# Mutating a minibinder against a PNKP phosphatase domain protein

The starting design was a 69-residue helical minibinder that laid two helices against its target, a polynucleotide kinase (PNKP) phosphatase domain-containing protein.

Target sequence: MTEDSGSRTRNSRASRTANSRPLAVFDLDGTLADTGHRQRFLERKPRDWDAFFAAAPQDPPLARGVELALESAGECEVVYLTGRPERCRADTVDWLAGQGLPEGRIWMRRNNDRRPARRTKLETLQEIARKRTVRMLVDDDELVCAEAERAGFTVVRVTWANTPEALKDAQEREGRT

Starting binder: SAMLRGLRRALFRAVASGELSDDELIELLRALIREVRREDDPEARELVEIAESILKTAERRARRRRRRR

Here is the predicted structure of the unmutated complex.
Amino acid sequence: MTEDSGSRTRNSRASRTANSRPLAVFDLDGTLADTGHRQRFLERKPRDWDAFFAAAPQDPPLARGVELALESAGECEVVYLTGRPERCRADTVDWLAGQGLPEGRIWMRRNNDRRPARRTKLETLQEIARKRTVRMLVDDDELVCAEAERAGFTVVRVTWANTPEALKDAQEREGRT
Amino acid sequence: SAMLRGLRRALFRAVASGELSDDELIELLRALIREVRREDDPEARELVEIAESILKTAERRARRRRRRR
Repeated sequence: MTEDSGSRTRNSRASRTANSRPLAVFDLDGTLADTGHRQRFLERKPRDWDAFFAAAPQDPPLARGVELALESAGECEVVYLTGRPERCRADTVDWLAGQGLPEGRIWMRRNNDRRPARRTKLETLQEIARKRTVRMLVDDDELVCAEAERAGFTVVRVTWANTPEALKDAQEREGRT
Repeated sequence: SAMLRGLRRALFRAVASGELSDDELIELLRALIREVRREDDPEARELVEIAESILKTAERRARRRRRRR
């Protein structure tokens, strides 16, 4: 049966807040996870992407990023948007839990998608925004951030990872992360 | 410094809450950048970069609203 008169005072606004909290969308590599120890695999020819991703479970956390994700969790549902391929999902779930980061949905690159991160992440972000309020995107990739800003998203660009140019080039040209 | 870390947390809390209008957020961010830029250290530069990123999108939204009128 329909809800009684009490629901009118807590109607759509309260219900939407309870059922559809805004999202704080966090990148992983270079924002929450320090990839420095695995960069050597991208300095090989050809680049050793399998080794690069296999080493991700050993990533140190980026303390500033972890702090911001935990701070955001008070007002937002924290979710993750990463260029890591789907085959890394189980390792990534374990890594997030191990750092004490909020449990949340993870959108990952399809295993066979080689488009640059700026394209795949914007496409996914726009799909998310059709269903939920995206309060902010937190990402270290300047091209991803620029595309999201142009599309009207609030973007927090972070710079504490100091990502090497070789990785940035690989991300744009090879579409592997 | 403890002050800069506190400002960073407060900024993120404010953005996460969504309680400020774009105009209020723009005013806040401009004042924050002006004050924090005076400090010559890496934490201050990081905070300014974060604030400028947020400011850019708030300004874009405000311009879009004015054009729709």

Helix 1 ran along the target's acidic Glu67, Glu71 and Glu75 and reached a hydrophobic patch around target Leu68 and Val156. Helix 3 followed the target from Glu149 to Thr159. All structures and binding outcomes here were computed predictions, not measurements.

Each variant was built on the working design, the best so far. Mutated residues always belong to the binder, and the partners they touch to the target.

## 1. Ala16 to Glu, Glu46 to Phe

Ala16 touched Glu75 and made a backbone hydrogen bond to Arg135, while Glu46 formed a salt bridge with target Arg64. Judged against the working design, the mutations diminished predicted binding.

Glu16 added a hydrogen bond to Ser72, and Phe46 lay against target Arg64, Leu68 and Trp160. The extra contact may not have repaid removing Glu46's charge and placing an acid beside Glu75.

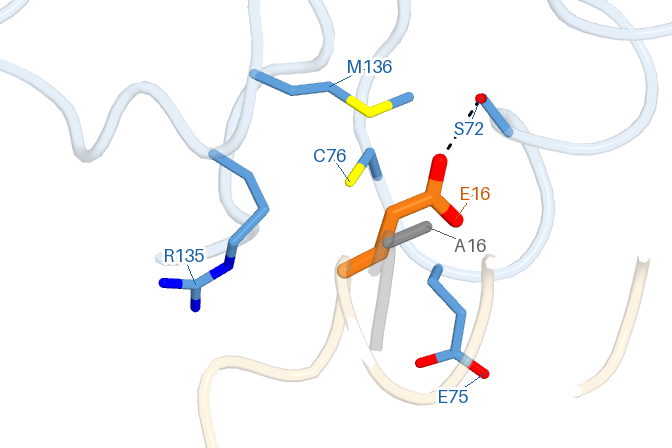
Ala16 to Glu near target Ser72, Glu75 and Arg135, with the old side chain gray, the new one orange and target residues blue. Dashes in these pictures mark polar contacts in a single prediction; some don't hold up in repeat predictions, and the text doesn't count them.

## 2. Arg9 to Ala, Phe12 to Gln

Arg9 paired with Glu67, and Phe12 nestled among Leu68, Met136, Val138 and Val156. Incorporating these mutations was predicted to reduce affinity sharply.

Ala9 only grazed Glu71, and Gln12 kept just Leu68. Losing a salt bridge and putting a polar amide on a hydrophobic patch could both have contributed.

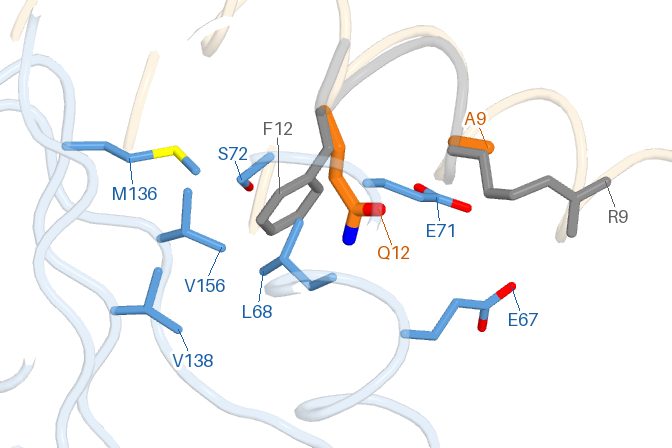
Phe12 to Gln and Arg9 to Ala, with target Glu67, Leu68 and Met136.

## 3. Phe12 to Tyr, Arg64 to Glu

Phe12 occupied the hydrophobic patch, and the binder's own Arg64 hydrogen-bonded to the backbone of Arg150. In modelled binding, the variant was impaired.

Tyr12 kept Leu68 and Val156 but lost Met136 and Val138, perhaps because its hydroxyl fitted poorly. Glu64, unable to donate the old hydrogen bond, found no lasting partner.

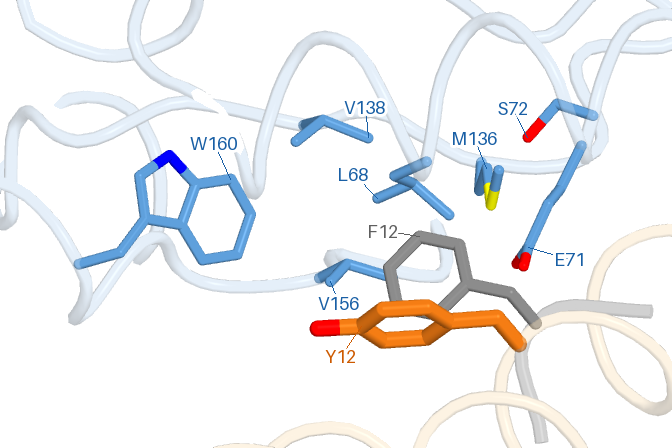
Phe12 to Tyr, with target Leu68, Met136 and Val156.

## 4. Arg8 to Gln, Glu46 to Asp

Arg8 paired with Glu67 and touched target Arg64 and Leu68; Glu46 paired with that same arginine. The resulting complex was predicted to bind less tightly than the working design.

Gln8 hydrogen-bonded to target Arg64, while Asp46 kept its salt bridge and bonded to Thr159. The missing Glu67 pairing and reduced packing were plausible costs.

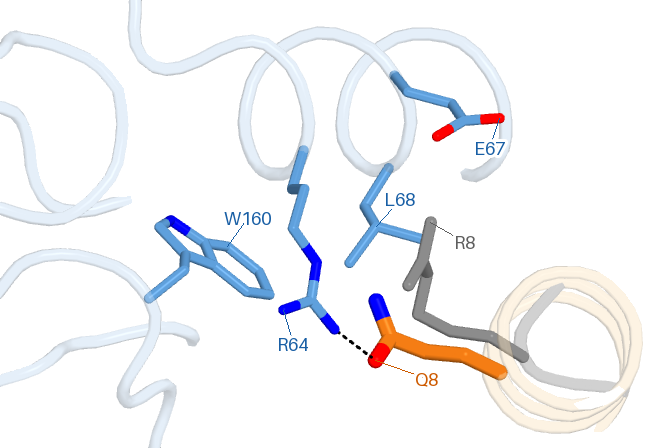
Arg8 to Gln, with target Arg64, Glu67 and Leu68.

## 5. Arg9 to Gln, Phe12 to Val

Arg9 contacted Glu67 and Glu71, and Phe12 spanned the hydrophobic patch. Against the working design, predicted binding was about the same, and neither mutation was kept.

Gln9 rested on Glu71 and Val12 on Leu68. Apparently neither the Arg9 salt bridge nor an aromatic ring was essential, which suggests that polarity at position 12 hurt variant 2.

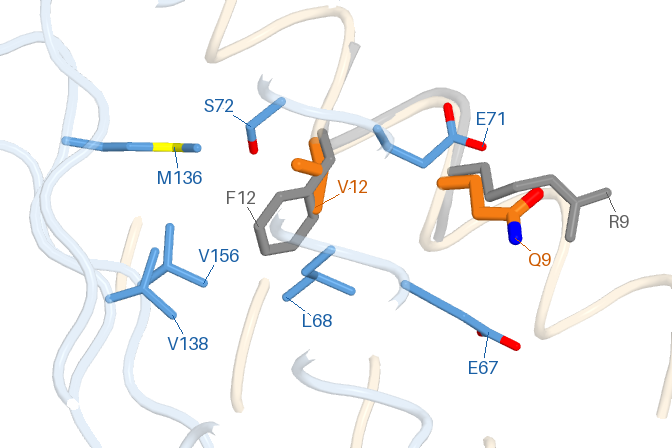
Phe12 to Val and Arg9 to Gln, with target Glu67, Leu68 and Glu71.

## 6. Arg8 to His, Ile50 to Tyr

Arg8 bridged to Glu67, and Ile50 sat against Val156. Together, the mutations were predicted to reduce affinity greatly.

His8 scarcely reached the target. Tyr50 shifted onto Arg157 and Val158 and bonded to the Thr159 backbone, while binder Glu49 and Ser53 lost hydrogen bonds. The bulky ring may have unsettled helix 3, compounding the lost salt bridge.

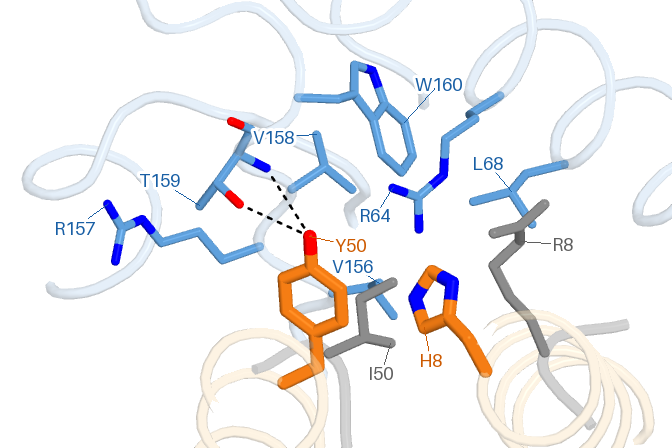
Ile50 to Tyr and Arg8 to His, with target Arg64, Val156 and Thr159.

## 7. Glu46 to His, Arg60 to Tyr

Glu46 paired with target Arg64; Arg60 touched Arg150 and bonded to the Glu149 backbone. The variant's computed binding was impaired.

His46 hydrogen-bonded to target Arg64, probably a poor substitute for a charge pair, even though binder Glu43 picked up a salt bridge there. Tyr60 retained only the Arg150 contact.

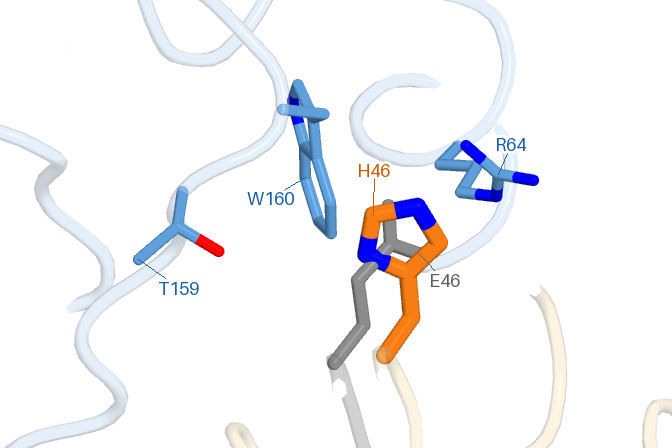
Glu46 to His, with target Arg64, Thr159 and Trp160.

## 8. Lys56 to Arg, Thr57 to Ser

Lys56 formed a salt bridge with Glu149, and Thr57 leaned on Glu149, Phe153 and Thr154. This complex was predicted to bind more tightly, and the variant became the working design.

Arg56 preserved the bridge, while Ser57 hydrogen-bonded to the backbone of Phe153 and Val155. Dropping threonine's methyl group may have let the hydroxyl approach, though neither mutation was tested alone.

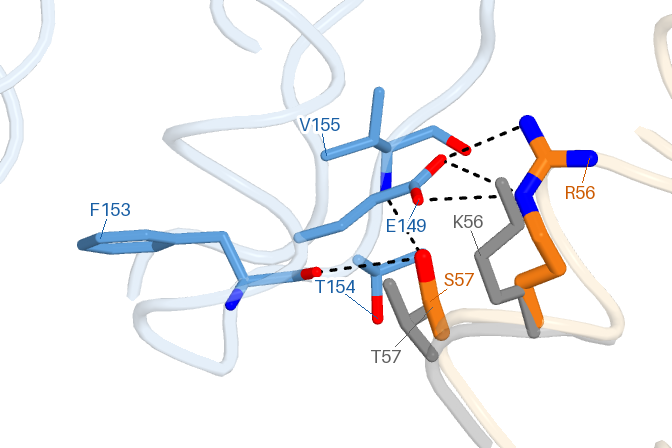
Thr57 to Ser and Lys56 to Arg, with target Glu149, Phe153 and Val155.

## 9. Ala16 to Val, Glu46 to Ala

Ala16 lay beside Glu75, and Glu46 still bridged to target Arg64. Compared with the new working design, predicted binding was greatly diminished.

Val16 added contact with Ser72 and Met136, but Ala46 had no stable partner, and binder Arg8 lost its packing. Removing the acid was the likelier cause.

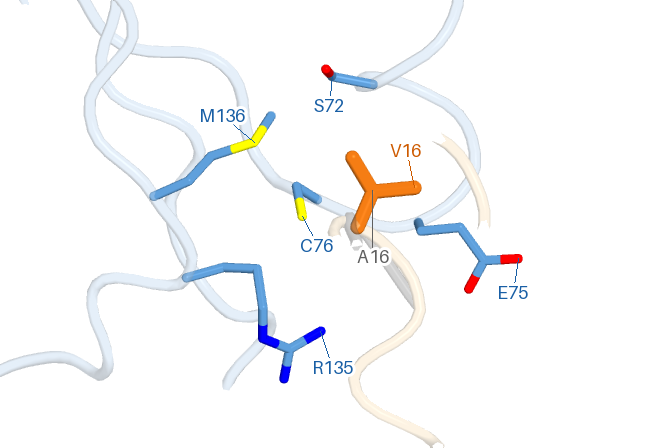
Ala16 to Val, with target Ser72, Glu75 and Met136.

## 10. Arg13 to Lys, Ile54 to Thr

Arg13 paired with Glu71, and Ile54 covered Val156. Introducing both mutations cut expected affinity steeply.

Lys13 switched to Glu75, and Thr54 bonded to the Val155 backbone. Binder positions 50, 53 and 54 all lost their hold on Val156, suggesting that a new hydrogen bond could not replace hydrophobic burial.

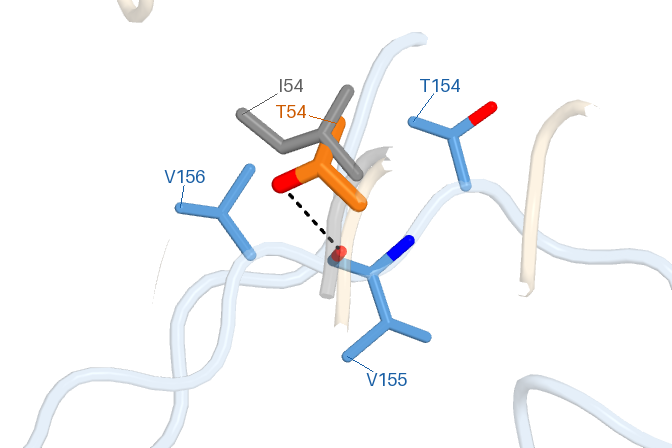
Ile54 to Thr, with target Thr154, Val155 and Val156.

## 11. Phe12 to Ile, Arg68 to Ala

Phe12 sat in the hydrophobic patch, whereas binder Arg68 had no persistent partner. Predicted binding improved, and both mutations joined the working design.

Ile12 touched Leu68, Glu71 and Val156, and binder Ile54 gained a backbone-to-backbone hydrogen bond with Val155. The smaller side chain may have let the helices settle closer. Ala68 stayed unengaged, but an effect of removing its charge could not be excluded.

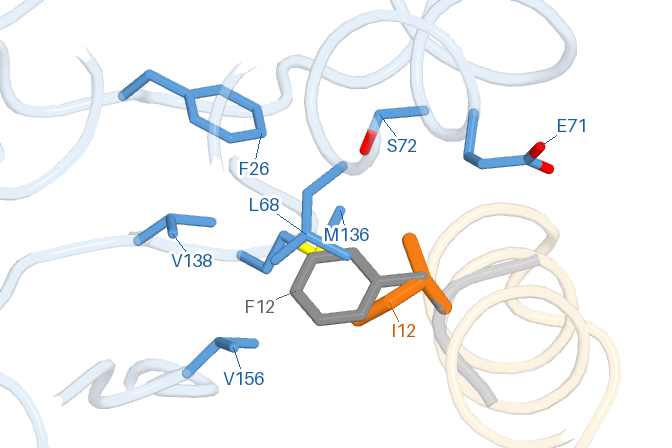
Phe12 to Ile, with target Leu68, Glu71 and Val156.

## 12. Ala16 to Gly, Ile50 to Met

Ala16 touched Glu75, and Ile50 now contacted Val156, Val158 and Trp160. The modelled complex bound about as tightly as the working design, which was retained.

Gly16 kept the backbone bond to Arg135. Met50 reached Leu68, Val156 and Trp160, so a flexible hydrophobic chain seemed an adequate replacement.

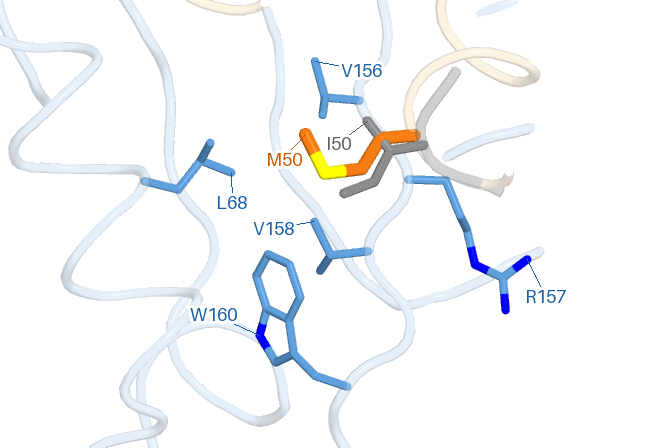
Ile50 to Met, with target Leu68, Val156 and Trp160.

## 13. Val15 to Glu, Ser57 to Ala

Val15 rested on Met136, and Ser57 bonded to the backbone of Phe153 and Val155. Relative to the working design, predicted binding fell sharply.

The binder could not be placed reliably, leaving no new contacts to interpret. Putting a charge against methionine and deleting the serine hydroxyl were both plausible causes.

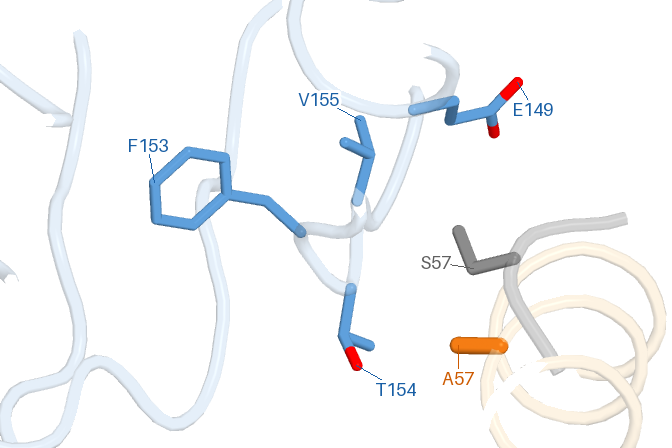
Ser57 to Ala, with target Phe153, Thr154 and Val155.

## 14. Ile12 to Val, Glu46 to Arg

Ile12 touched Leu68, Glu71 and Val156; Glu46 met target Arg64 and Trp160. Incorporating the pair was predicted to reduce affinity severely.

Val12 lost Val156, and Arg46 brought a positive charge close to target Arg64. Since valine was tolerated in variant 5, repulsion probably mattered more.

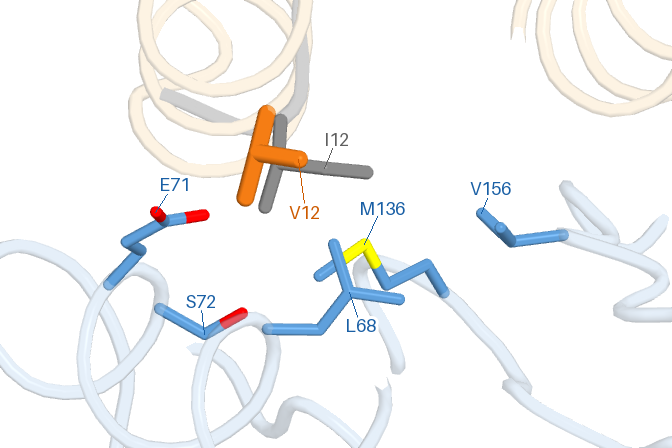
Ile12 to Val, with target Leu68, Glu71 and Val156.

## 15. Ala16 to Gly, Arg60 to Ala

Ala16 contacted Glu75, and Arg60 lay along Arg150. In predicted binding, the variant was essentially unchanged, and it was not carried forward.

Gly16 again held Arg135 through its backbone, while Ala60 merely brushed Glu149. Neither original side chain appeared to contribute much.

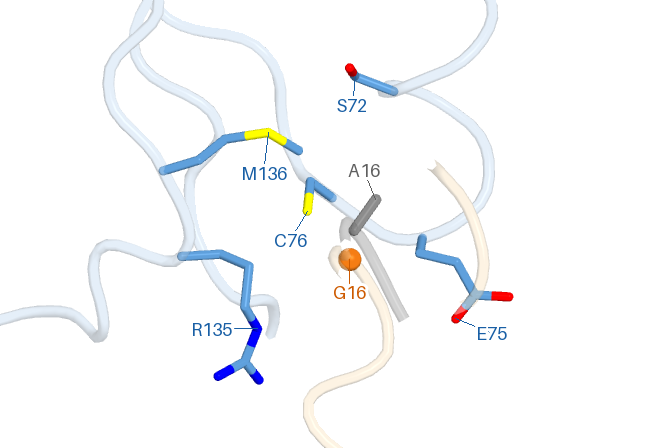
Ala16 to Gly, with target Glu75 and Arg135.

## 16. Ala16 to Leu, Glu49 to Trp

Ala16 touched Glu75, and Glu49 hydrogen-bonded to Thr159. The complex was expected to bind about as tightly as the working design, which stayed in place.

Leu16 added Ser72, Cys76 and Met136, and Trp49 lay on Thr159 and bonded to the Arg157 backbone. Packing lost by binder Arg8 and Arg9 may have offset these gains.

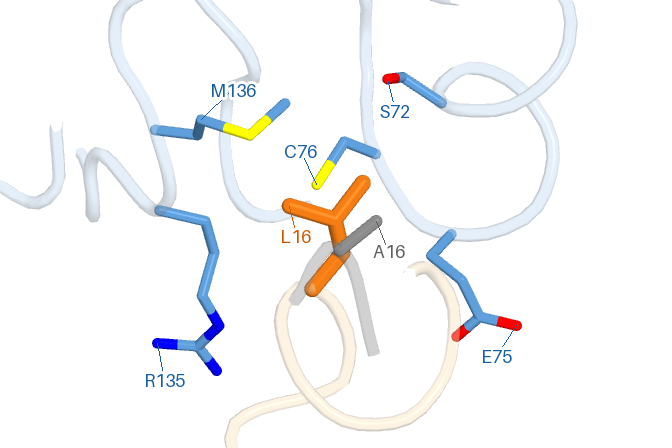
Ala16 to Leu, with target Ser72, Cys76 and Met136.

## The final design

The best design was variant 11, carrying Phe12 to Ile, Lys56 to Arg, Thr57 to Ser and Arg68 to Ala. It was predicted to bind far better than the start, with a confidently modelled interface.

Final binder: SAMLRGLRRALIRAVASGELSDDELIELLRALIREVRREDDPEARELVEIAESILRSAERRARRRRRAR

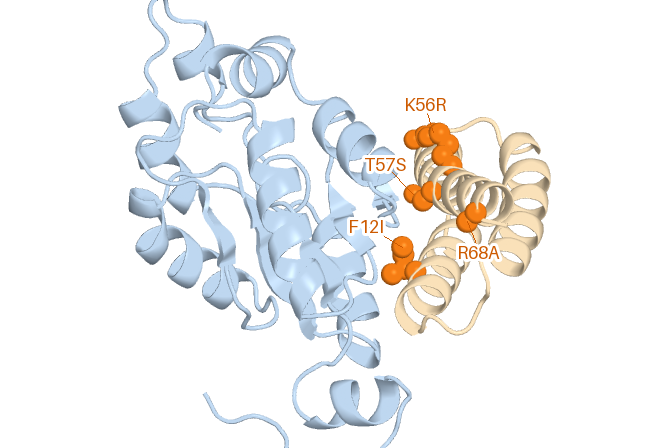
The final complex, with the target pale blue, the binder pale orange and side chains that differ from the start as orange spheres.

## What this target wants

Because mutations came in pairs, preferences at single positions are inferences. The predictions favor hydrophobic coverage around target Leu68 and Val156, with isoleucine at binder positions 12 and 54 and isoleucine or methionine at 50. They also favor a nonpolar residue at 15 against target Met136, and serine at 57 to bond with the target backbone.

Around this core, they favor complementary charges: binder Arg8, Arg13 and Arg56 facing target glutamates, and especially Glu46 facing target Arg64. Every variant that replaced Glu46 fared worse. Binder positions 9, 16, 49 and 60 appeared more forgiving.

The predictions argue against polar side chains at 12, 15 or 54, a bulky ring at 50, and a neutral or positive residue at 46.